Mutations in a nanobody designed against hydroxyisourate hydrolase

A leucine on one strand of Botryosphaeriales hydroxyisourate hydrolase offers a hydrophobic surface to the starting nanobody's CDR3 loop. The site also takes in a threonine-bearing loop and the enzyme's C-terminal tail. All structures and outcomes described here are computed predictions that no experiment has verified.

Target sequence: MPKPKPDAVNRAVALAEQLANRSAAAKPQQSSSTAMAQKRPPITCHVLDTTAGRPAASIPVSLTLLSPYGPSTPLSATTNGDGRVTAWAAPAGDPTTLEEIFHNIKAHEESGEHAEMVWALRFETKAYWEQRGVQAFFPEVEIKFVVRGRDEHYHVPLLLGPFNYTTYRGS

Starting nanobody: EVQLVESGGGLVQPGGSLTLSCAASGFTFSAFLMAWYRQAPGKKRELVAYITVGGSTVYMKSVKGRFTISRDNAKNSVYLQMNSLRAEDTAVYYCAALALEDMEFYWGQGTLVTVSS

In silico complex, binder last:
């Protein structure tokens, strides 16, 4: 089945199934949990709680195209048991997928190397710390980054503490 | 196959200094974030410091200014220089490596530091 453009109900079901499958494959026996045989989305992220030394699960994350043509309506996800987001849900009433946005922008690359996108990830970290009895310094974490059409995948890790964080371009 | 071996723990008087070392093998050391955690009796394991691939460092508040984390990629080693030691620094200290690609922690077996007069 090609990547569907389901209505909001079908998309929510598909996302829930993907998140459940990823939790079951959370054990990093590695490398290619490809028993599920699906491509990674062009943007993924990962949250680690550095204070505890473990993944930060159940953090809501939104992903917004800021440029060009932005800001978009955010795509959404929640970090799984491994602290990862590996699939994005489009908002209700806007069926455009992340992959479609990338495809449309890449089509404009025929004019050379000027096709750049700026994206923002917003990690809703306040509740995560409150549930652990910690009053964090940051109300949320937002990371802006540049995407160029030549690359197929962008991974954005977040090393999260209550009074500091670190991000970098991952693999 | 990832192996982390800590050394340098021991008994030291308050105000003293100690250097912990961690020798790493079984992975491409320069591609990993390296960290020290500690666990005092009756307490949860807590971060002491980490050093990124690019050399940026983060310290817990109670050790900042007294402890220094460093790495030597040629020797596959990470160090923790501990100065001005206090009784509350008594703990088992663990070397940790974070595989940035899969965000998995790998742990050493720990080395005991006791600060007592």
């Amino acid at each position: 089945m090609p990547k569907p453009k389901p209505d909001a109900v079908n998309r929510a079901v598909a996302l829930a199934e993907q998140l459940a499958n990823r939790s079951a494959a959370a054990k990093p026996q590695q490398s290619s949990s490809t028993a599920m045989a699906q491509k990674r989305p062009p943007i993924t992220c990962h949250v680690l709680d550095t204070t505890a030394g473990r993944p930060a699960a159940s953090i809501p994350v939104s992903l917004t195209l800021l440029s060009p043509y932005g800001p978009s309506t955010p795509l959404s996800a929640t970090t799984n048991g491994d602290g990862r987001v590996t699939a994005w849900a489009a908002p209700a009433g806007d069926p455009t997928t992340l992959e479609e946005i990338f495809h449309n922008i890449k089509a404009h690359e025929e004019s050379g190397e000027h096709a750049e996108m700026v994206w923002a990830l917003r990690f809703e970290t306040k509740a995560y710390w409150e549930q652990r009895g910690v009053q964090a310094f940051f109300p949320e974490v937002e990371i802006k980054f540049v995407v160029r059409g030549r690359d197929e995948h962008y991974h954005v890790p977040l090393l999260l503490g209550p009074f500091n964080y670190t991000t970098y371009r991952g693999s | 196959e990832v192996q982390l071996v800590e050394s340098g723990g021991g008994l030291v008087q308050p105000g003293g200094s100690l250097t912990l070392s961690c020798a790493a093998s079984g992975f491409t050391f320069s591609a990993f974030l390296m960290a020290w955690y500690r666990q005092a009796p009756g307490k949860k394991r807590e971060l002491v410091a980490y050093i990124t691939v690019g050399g940026s460092t983060v310290y817990m508040k109670s050790v900042k200014g007294r402890f220094t984390i460093s790495r030597d990629n040629a020797k596959n080693s990470v160090y923790l220089q501990m100065n001005s030691l206090r009784a509350e620094d008594t703990a088992v200290y663990y070397c940790a490596a974070l595989a940035l690609e899969d965000m998995e922690f790998y742990w050493g077996q720990g080395t005991l530091v006791t600060v007592s007069s």

Numbering runs sequentially along each chain and follows no antibody scheme. Mutated residues always belong to the binder, and the starting design is the first baseline.

The first mutant, M103→Y, replaces a CDR3 methionine that lies against target H46, V47, L48, P157 and L159. One would expect it to bind about as tightly as the baseline, which stays. In a shifted pose, tyrosine contacts target H46, L48, R84, H155 and P157, with hydrogen bonds to H155 and the S171 backbone. These gains may be offset by the loss of target V47 and L159.

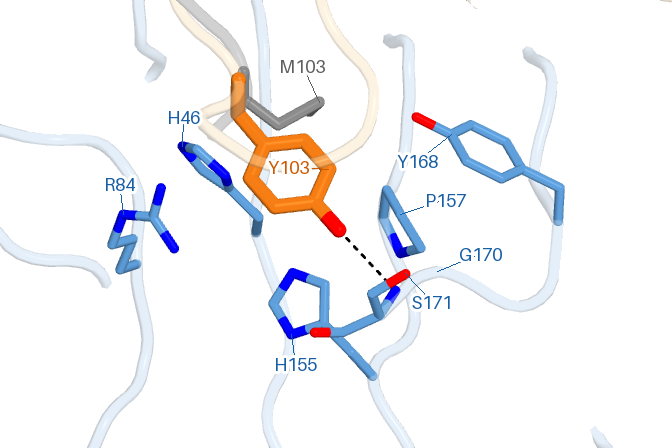
M103→Y near target H46, H155 and S171, with the old side chain gray, the new one orange and target residues blue. Throughout, dashed lines are the polar contacts of just the one model drawn; the text goes by what most predictions agree on, which may be fewer bonds.

S30→I alters a CDR1 serine with no stable target contact. The mutant shows essentially unchanged predicted binding and is set aside. Isoleucine also fails to engage the target, which probably explains the indifference.

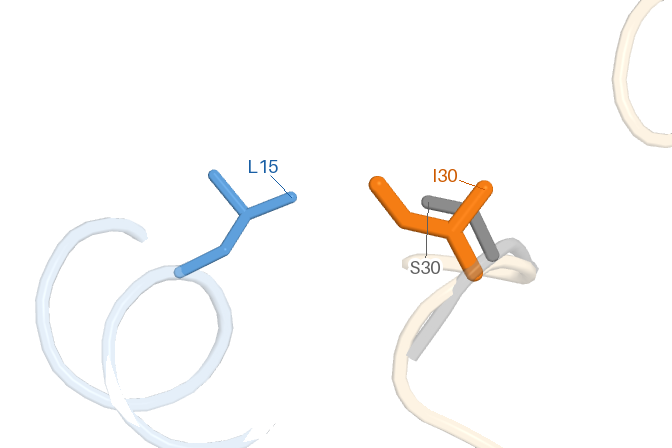
S30→I, shown with target L15.

L98→I + D102→T + E104→R changes CDR3, where L98 rests on target L48, D102 has a backbone hydrogen bond with target R84, and E104 has no regular partner. With these mutations present, the binder's hold is predicted to loosen greatly. The mutant cannot be placed reliably on the target, and no single mutation can be blamed.

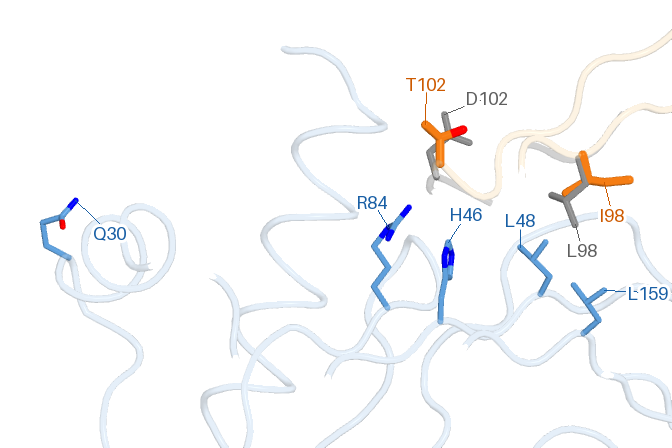
D102→T and L98→I with target L48, R84 and L159.

T52→N replaces a CDR2 threonine that grazes target T166. Against the target, this mutant is predicted to outperform the baseline, and it takes its place. Asparagine still only grazes T166, but binder L47 gains packing and a backbone-to-backbone hydrogen bond with target T51, and binder L100 gains a backbone hydrogen bond with target Y168. The benefit may therefore be indirect.

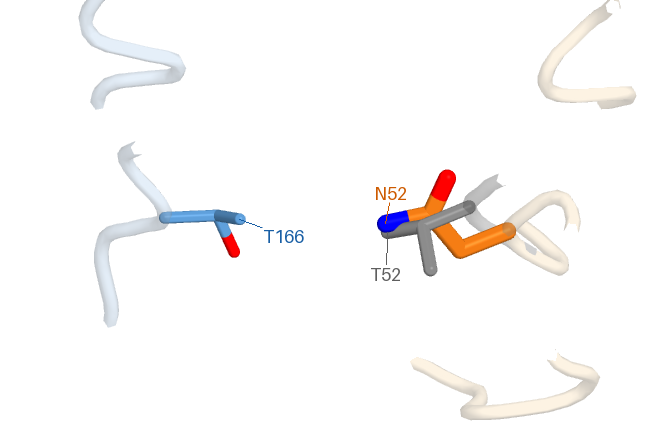
T52→N beside target T166.

V53→T + A99→S + M103→Y changes noncontacting residues in CDR2 and CDR3, along with the methionine now resting on target H46, L48 and P157. The combination boosts predicted affinity and becomes the baseline. T53 and S99 make no lasting contact, while Y103 keeps the methionine's partners, adds target H155 and hydrogen-bonds to the target S171 backbone. Tyrosine plausibly contributes, but it is neutral alone in the starting design, so the credit belongs to the set.

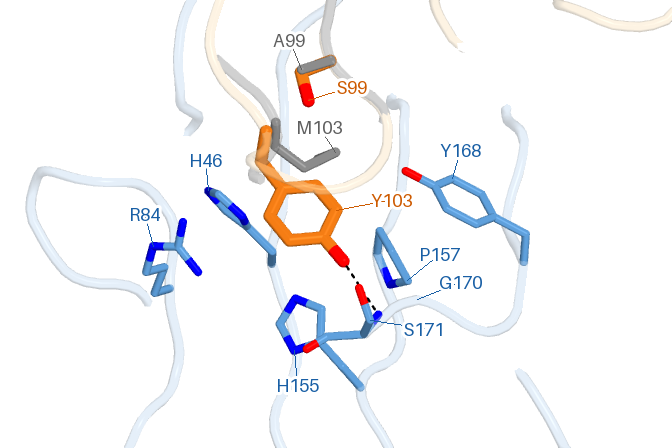
M103→Y and A99→S with target H46, H155, P157 and S171.

G55→L + E101→A + Y103→M alters a noncontacting CDR2 glycine, a CDR3 glutamate that brushes target S171, and the tyrosine just introduced. If these mutations are made, the binder is expected to bind worse. L55 and A101 have no steady partners, and methionine reaches target L159 but gives up H155 and the S171 bond. That exchange is a possible cause, although it is not isolated.

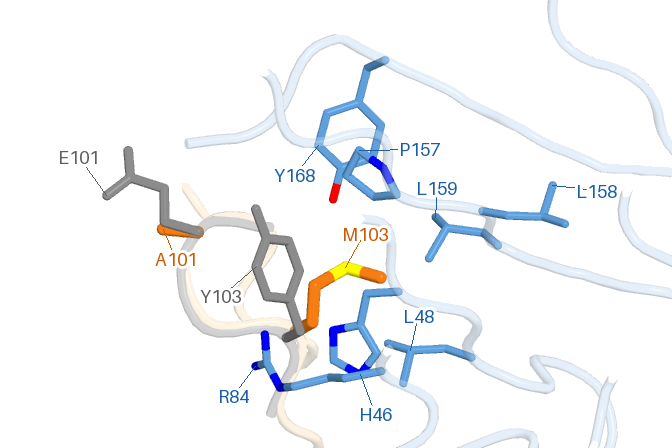
Y103→M and E101→A with target H46, L48, P157 and L159.

E101→R reverses the charge of the glutamate bordering target S171. One would expect binding about as tight as that of the baseline, which is retained. Arginine makes the same marginal contact, suggesting that charge matters little here.

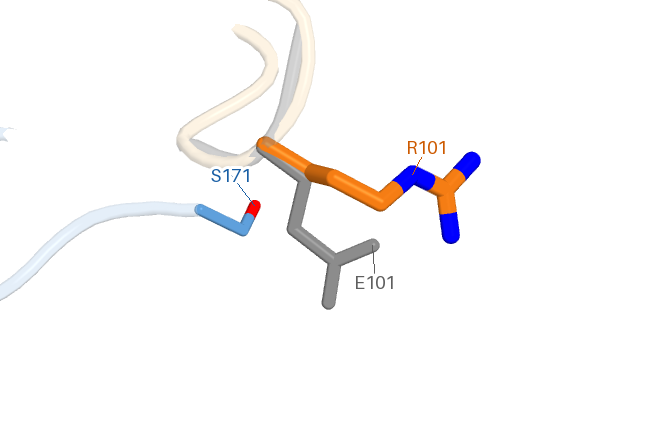
E101→R beside target S171.

L100→V shortens a CDR3 leucine that meets target Y168 through packing and a backbone hydrogen bond. The mutant shows greatly reduced predicted binding. Both interactions survive, but the pose moves and binder R45 comes close to target R54. The shorter, β-branched side chain may reseat the binder at the cost of repulsion between these positive charges.

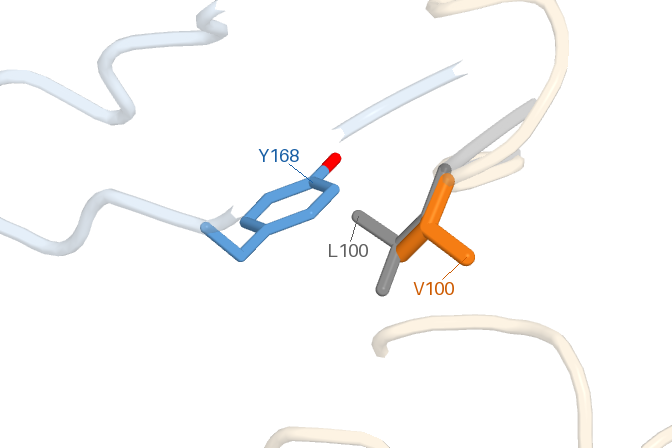
L100→V beside target Y168.

Y103→G removes the side chain that contacts target H46, L48, H155 and P157 and bonds to S171. With glycine present, the binder's hold is predicted to loosen. Glycine only skims target H46, L48 and R84, and binder V58 loses target N164. The missing packing probably contributes to the decline.

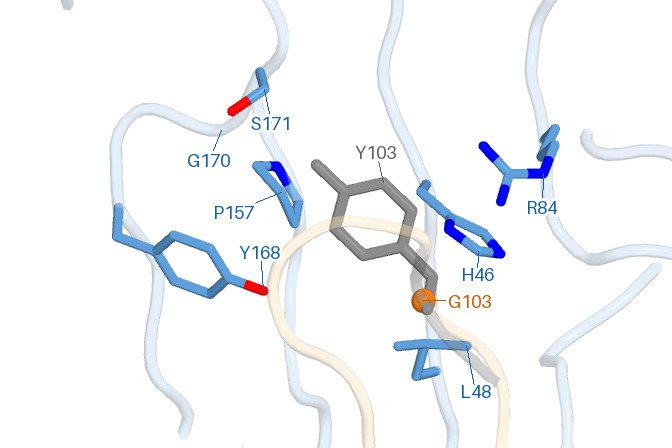
Y103→G with target H46, L48, R84 and P157.

A31→L + E101→R + Y103→M changes a noncontacting CDR1 alanine, the glutamate near target S171 and the same tyrosine. In the model, this mutant performs far worse than the baseline. L31 finds no partner, R101 stays marginal, and methionine again trades target H155 and S171 for L159. The pose also moves, and binder Y50 loses its packing against target T50. Since E101→R is neutral alone, the other mutations or their combination are the likelier cause.

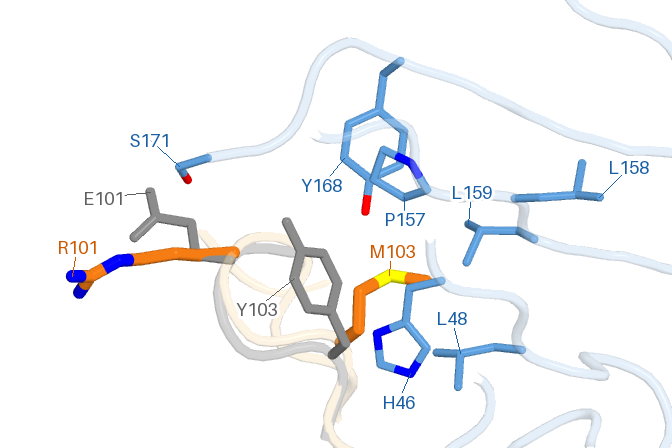
Y103→M and E101→R with target H46, P157, L159 and S171.

Y103→V puts a small branched residue in place of the ring that reaches target H155 and S171. The mutation compromises predicted affinity. Valine keeps only target H46, L48 and P157, and in the altered pose binder Y50 and V58 no longer lie against target T50 and N164, respectively. Hydrophobicity without reach appears insufficient here.

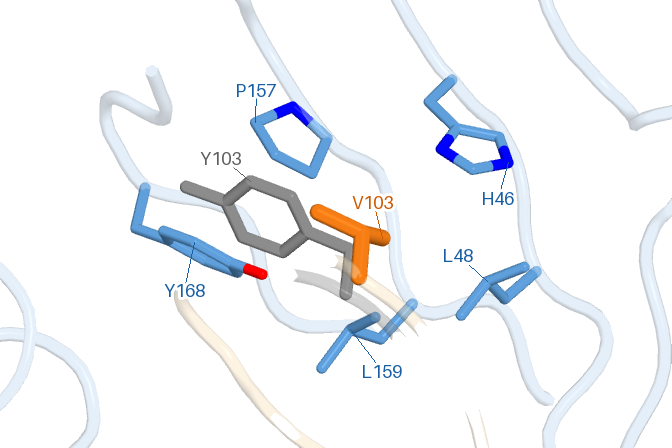
Y103→V with target H46, L48 and P157.

L98→F enlarges the CDR3 leucine resting on target L48. If this mutation is made, the binder is expected to bind much worse. Phenylalanine keeps L48 and adds target L159, but packing is lost between binder Y103 and target L48, and between binder Y50 and target T50. The ring probably crowds its neighbours out of position.

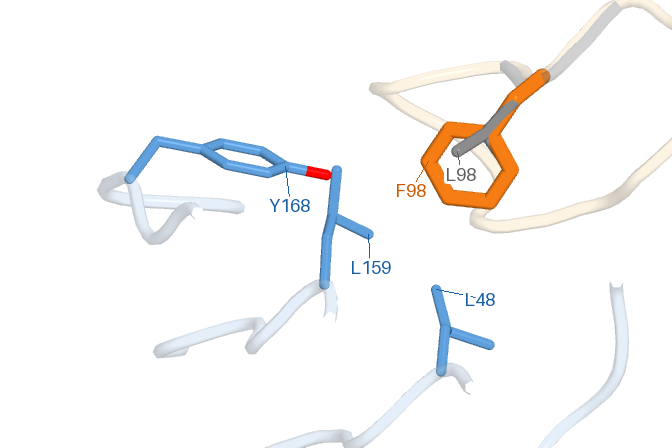
L98→F with target L48, L159 and Y168.

G54→D adds a negative charge at a CDR2 position without stable target contact. One would expect this mutant to bind more tightly than the baseline, and it is carried forward. Aspartate has no steady partner either, so the contacts do not explain the gain.

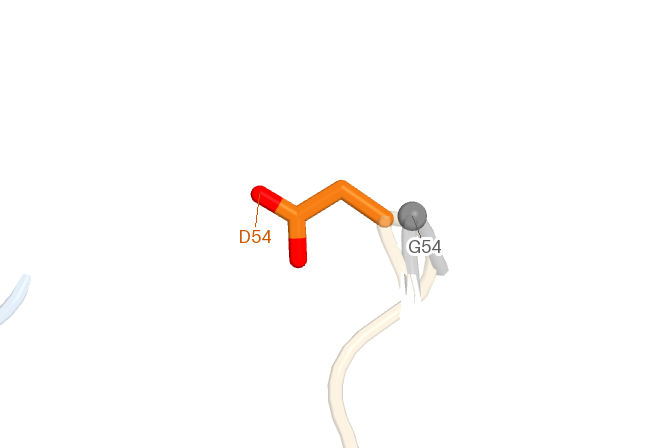
G54→D, with no target residue near enough to draw.

Y50→L replaces a CDR2 tyrosine that lies against target T50 and, in this baseline, hydrogen-bonds to target N164. The mutant shows reduced predicted binding. Leucine scarcely reaches T50 and has no hydroxyl for the bond, so both losses probably count.

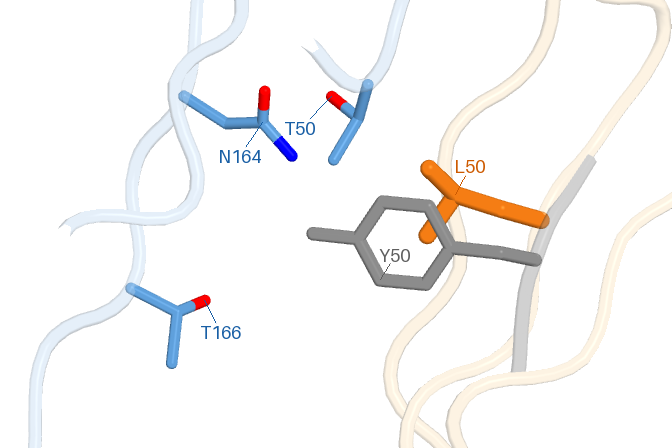
Y50→L with target T50, N164 and T166.

D102→G removes a CDR3 side chain at a position that now only brushes target R84. Provided glycine is present, the binder's hold is predicted to loosen sharply. No dependable binding arrangement emerges. The faint original contact cannot explain this, but aspartate may support a loop shape that flexible glycine does not.

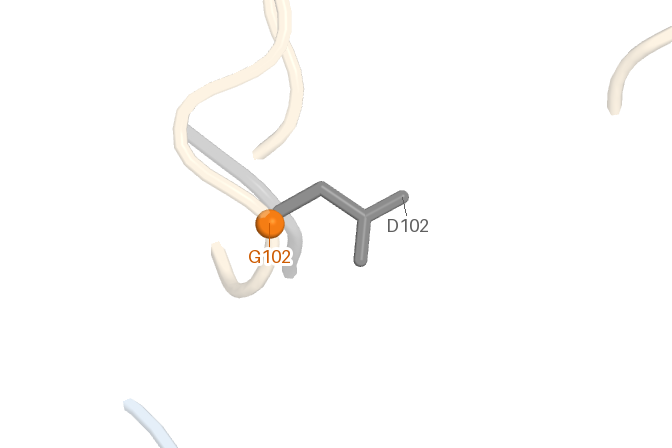
D102→G laid onto the baseline pose, with no target residue near enough to draw.

L33→Y enlarges a CDR1 leucine that just reaches target L159. Against the target, the mutant is predicted to perform worse than the baseline. Tyrosine contacts target T50 and L159, and binder L98 also gains L159, but binder Y50 loses its packing against T50. The new ring may compete with Y50 for the same surface.

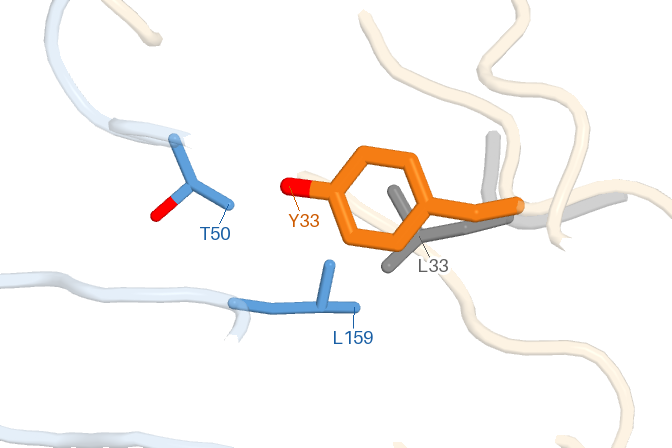
L33→Y with target T50 and L159.

V58→T + D102→Q + Y103→W changes the CDR2 valine on target N164, the aspartate near target R84 and the tyrosine bonded to target S171. The combination severely compromises predicted affinity. The model finds no trustworthy placement, so new contacts cannot be assessed. Losing D102 may contribute, but the effects are not separated.

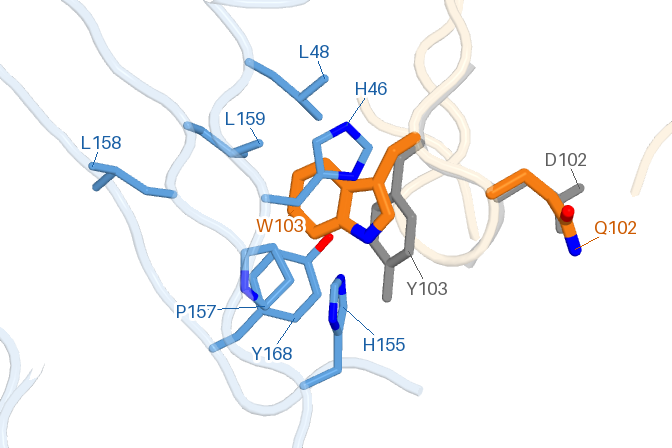
Y103→W and D102→Q laid onto the baseline pose, with target H46, L48, H155 and P157.

The best design carries T52→N + V53→T + G54→D + A99→S + M103→Y. It is predicted to bind far better than the starting nanobody, and its interface is modelled with confidence.

Final nanobody: EVQLVESGGGLVQPGGSLTLSCAASGFTFSAFLMAWYRQAPGKKRELVAYINTDGSTVYMKSVKGRFTISRDNAKNSVYLQMNSLRAEDTAVYYCAALSLEDYEFYWGQGTLVTVSS

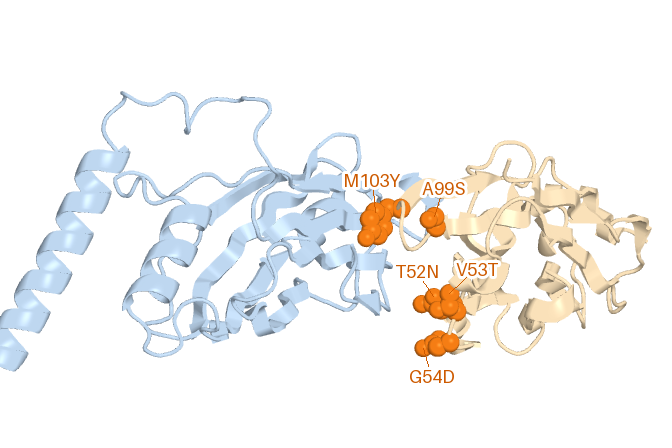
The final complex, with the target pale blue, the binder pale orange and side chains that differ from the start as orange spheres.

The predictions favor a closely fitted hydrophobic CDR3 over target L48 and its neighbours. Leucine suits binder positions 98 and 100, against target L48 and Y168, respectively. In the later baselines, tyrosine is preferred at 103, where its ring covers target H46, L48, H155 and P157 and it bonds to the S171 backbone. In CDR2, Y50 similarly combines packing on target T50 with a hydrogen bond to target N164, which binder V58 also contacts. Binder N52 and D54 are favored despite little or no direct contact.

The remaining contacts are untested by mutation. Binder F105 lies on target L48, G53 and R54, while framework Y37, L47 and W107 engage target T50, T51 and G53, partly through backbone hydrogen bonds.

Binder positions 30 and 101 tolerate the single mutations tried. The predictions argue against small residues at 103, valine at 100, leucine at 50 and replacement of D102. They also disfavor aromatic residues at 33 and 98, which gain contacts of their own while disrupting established packing.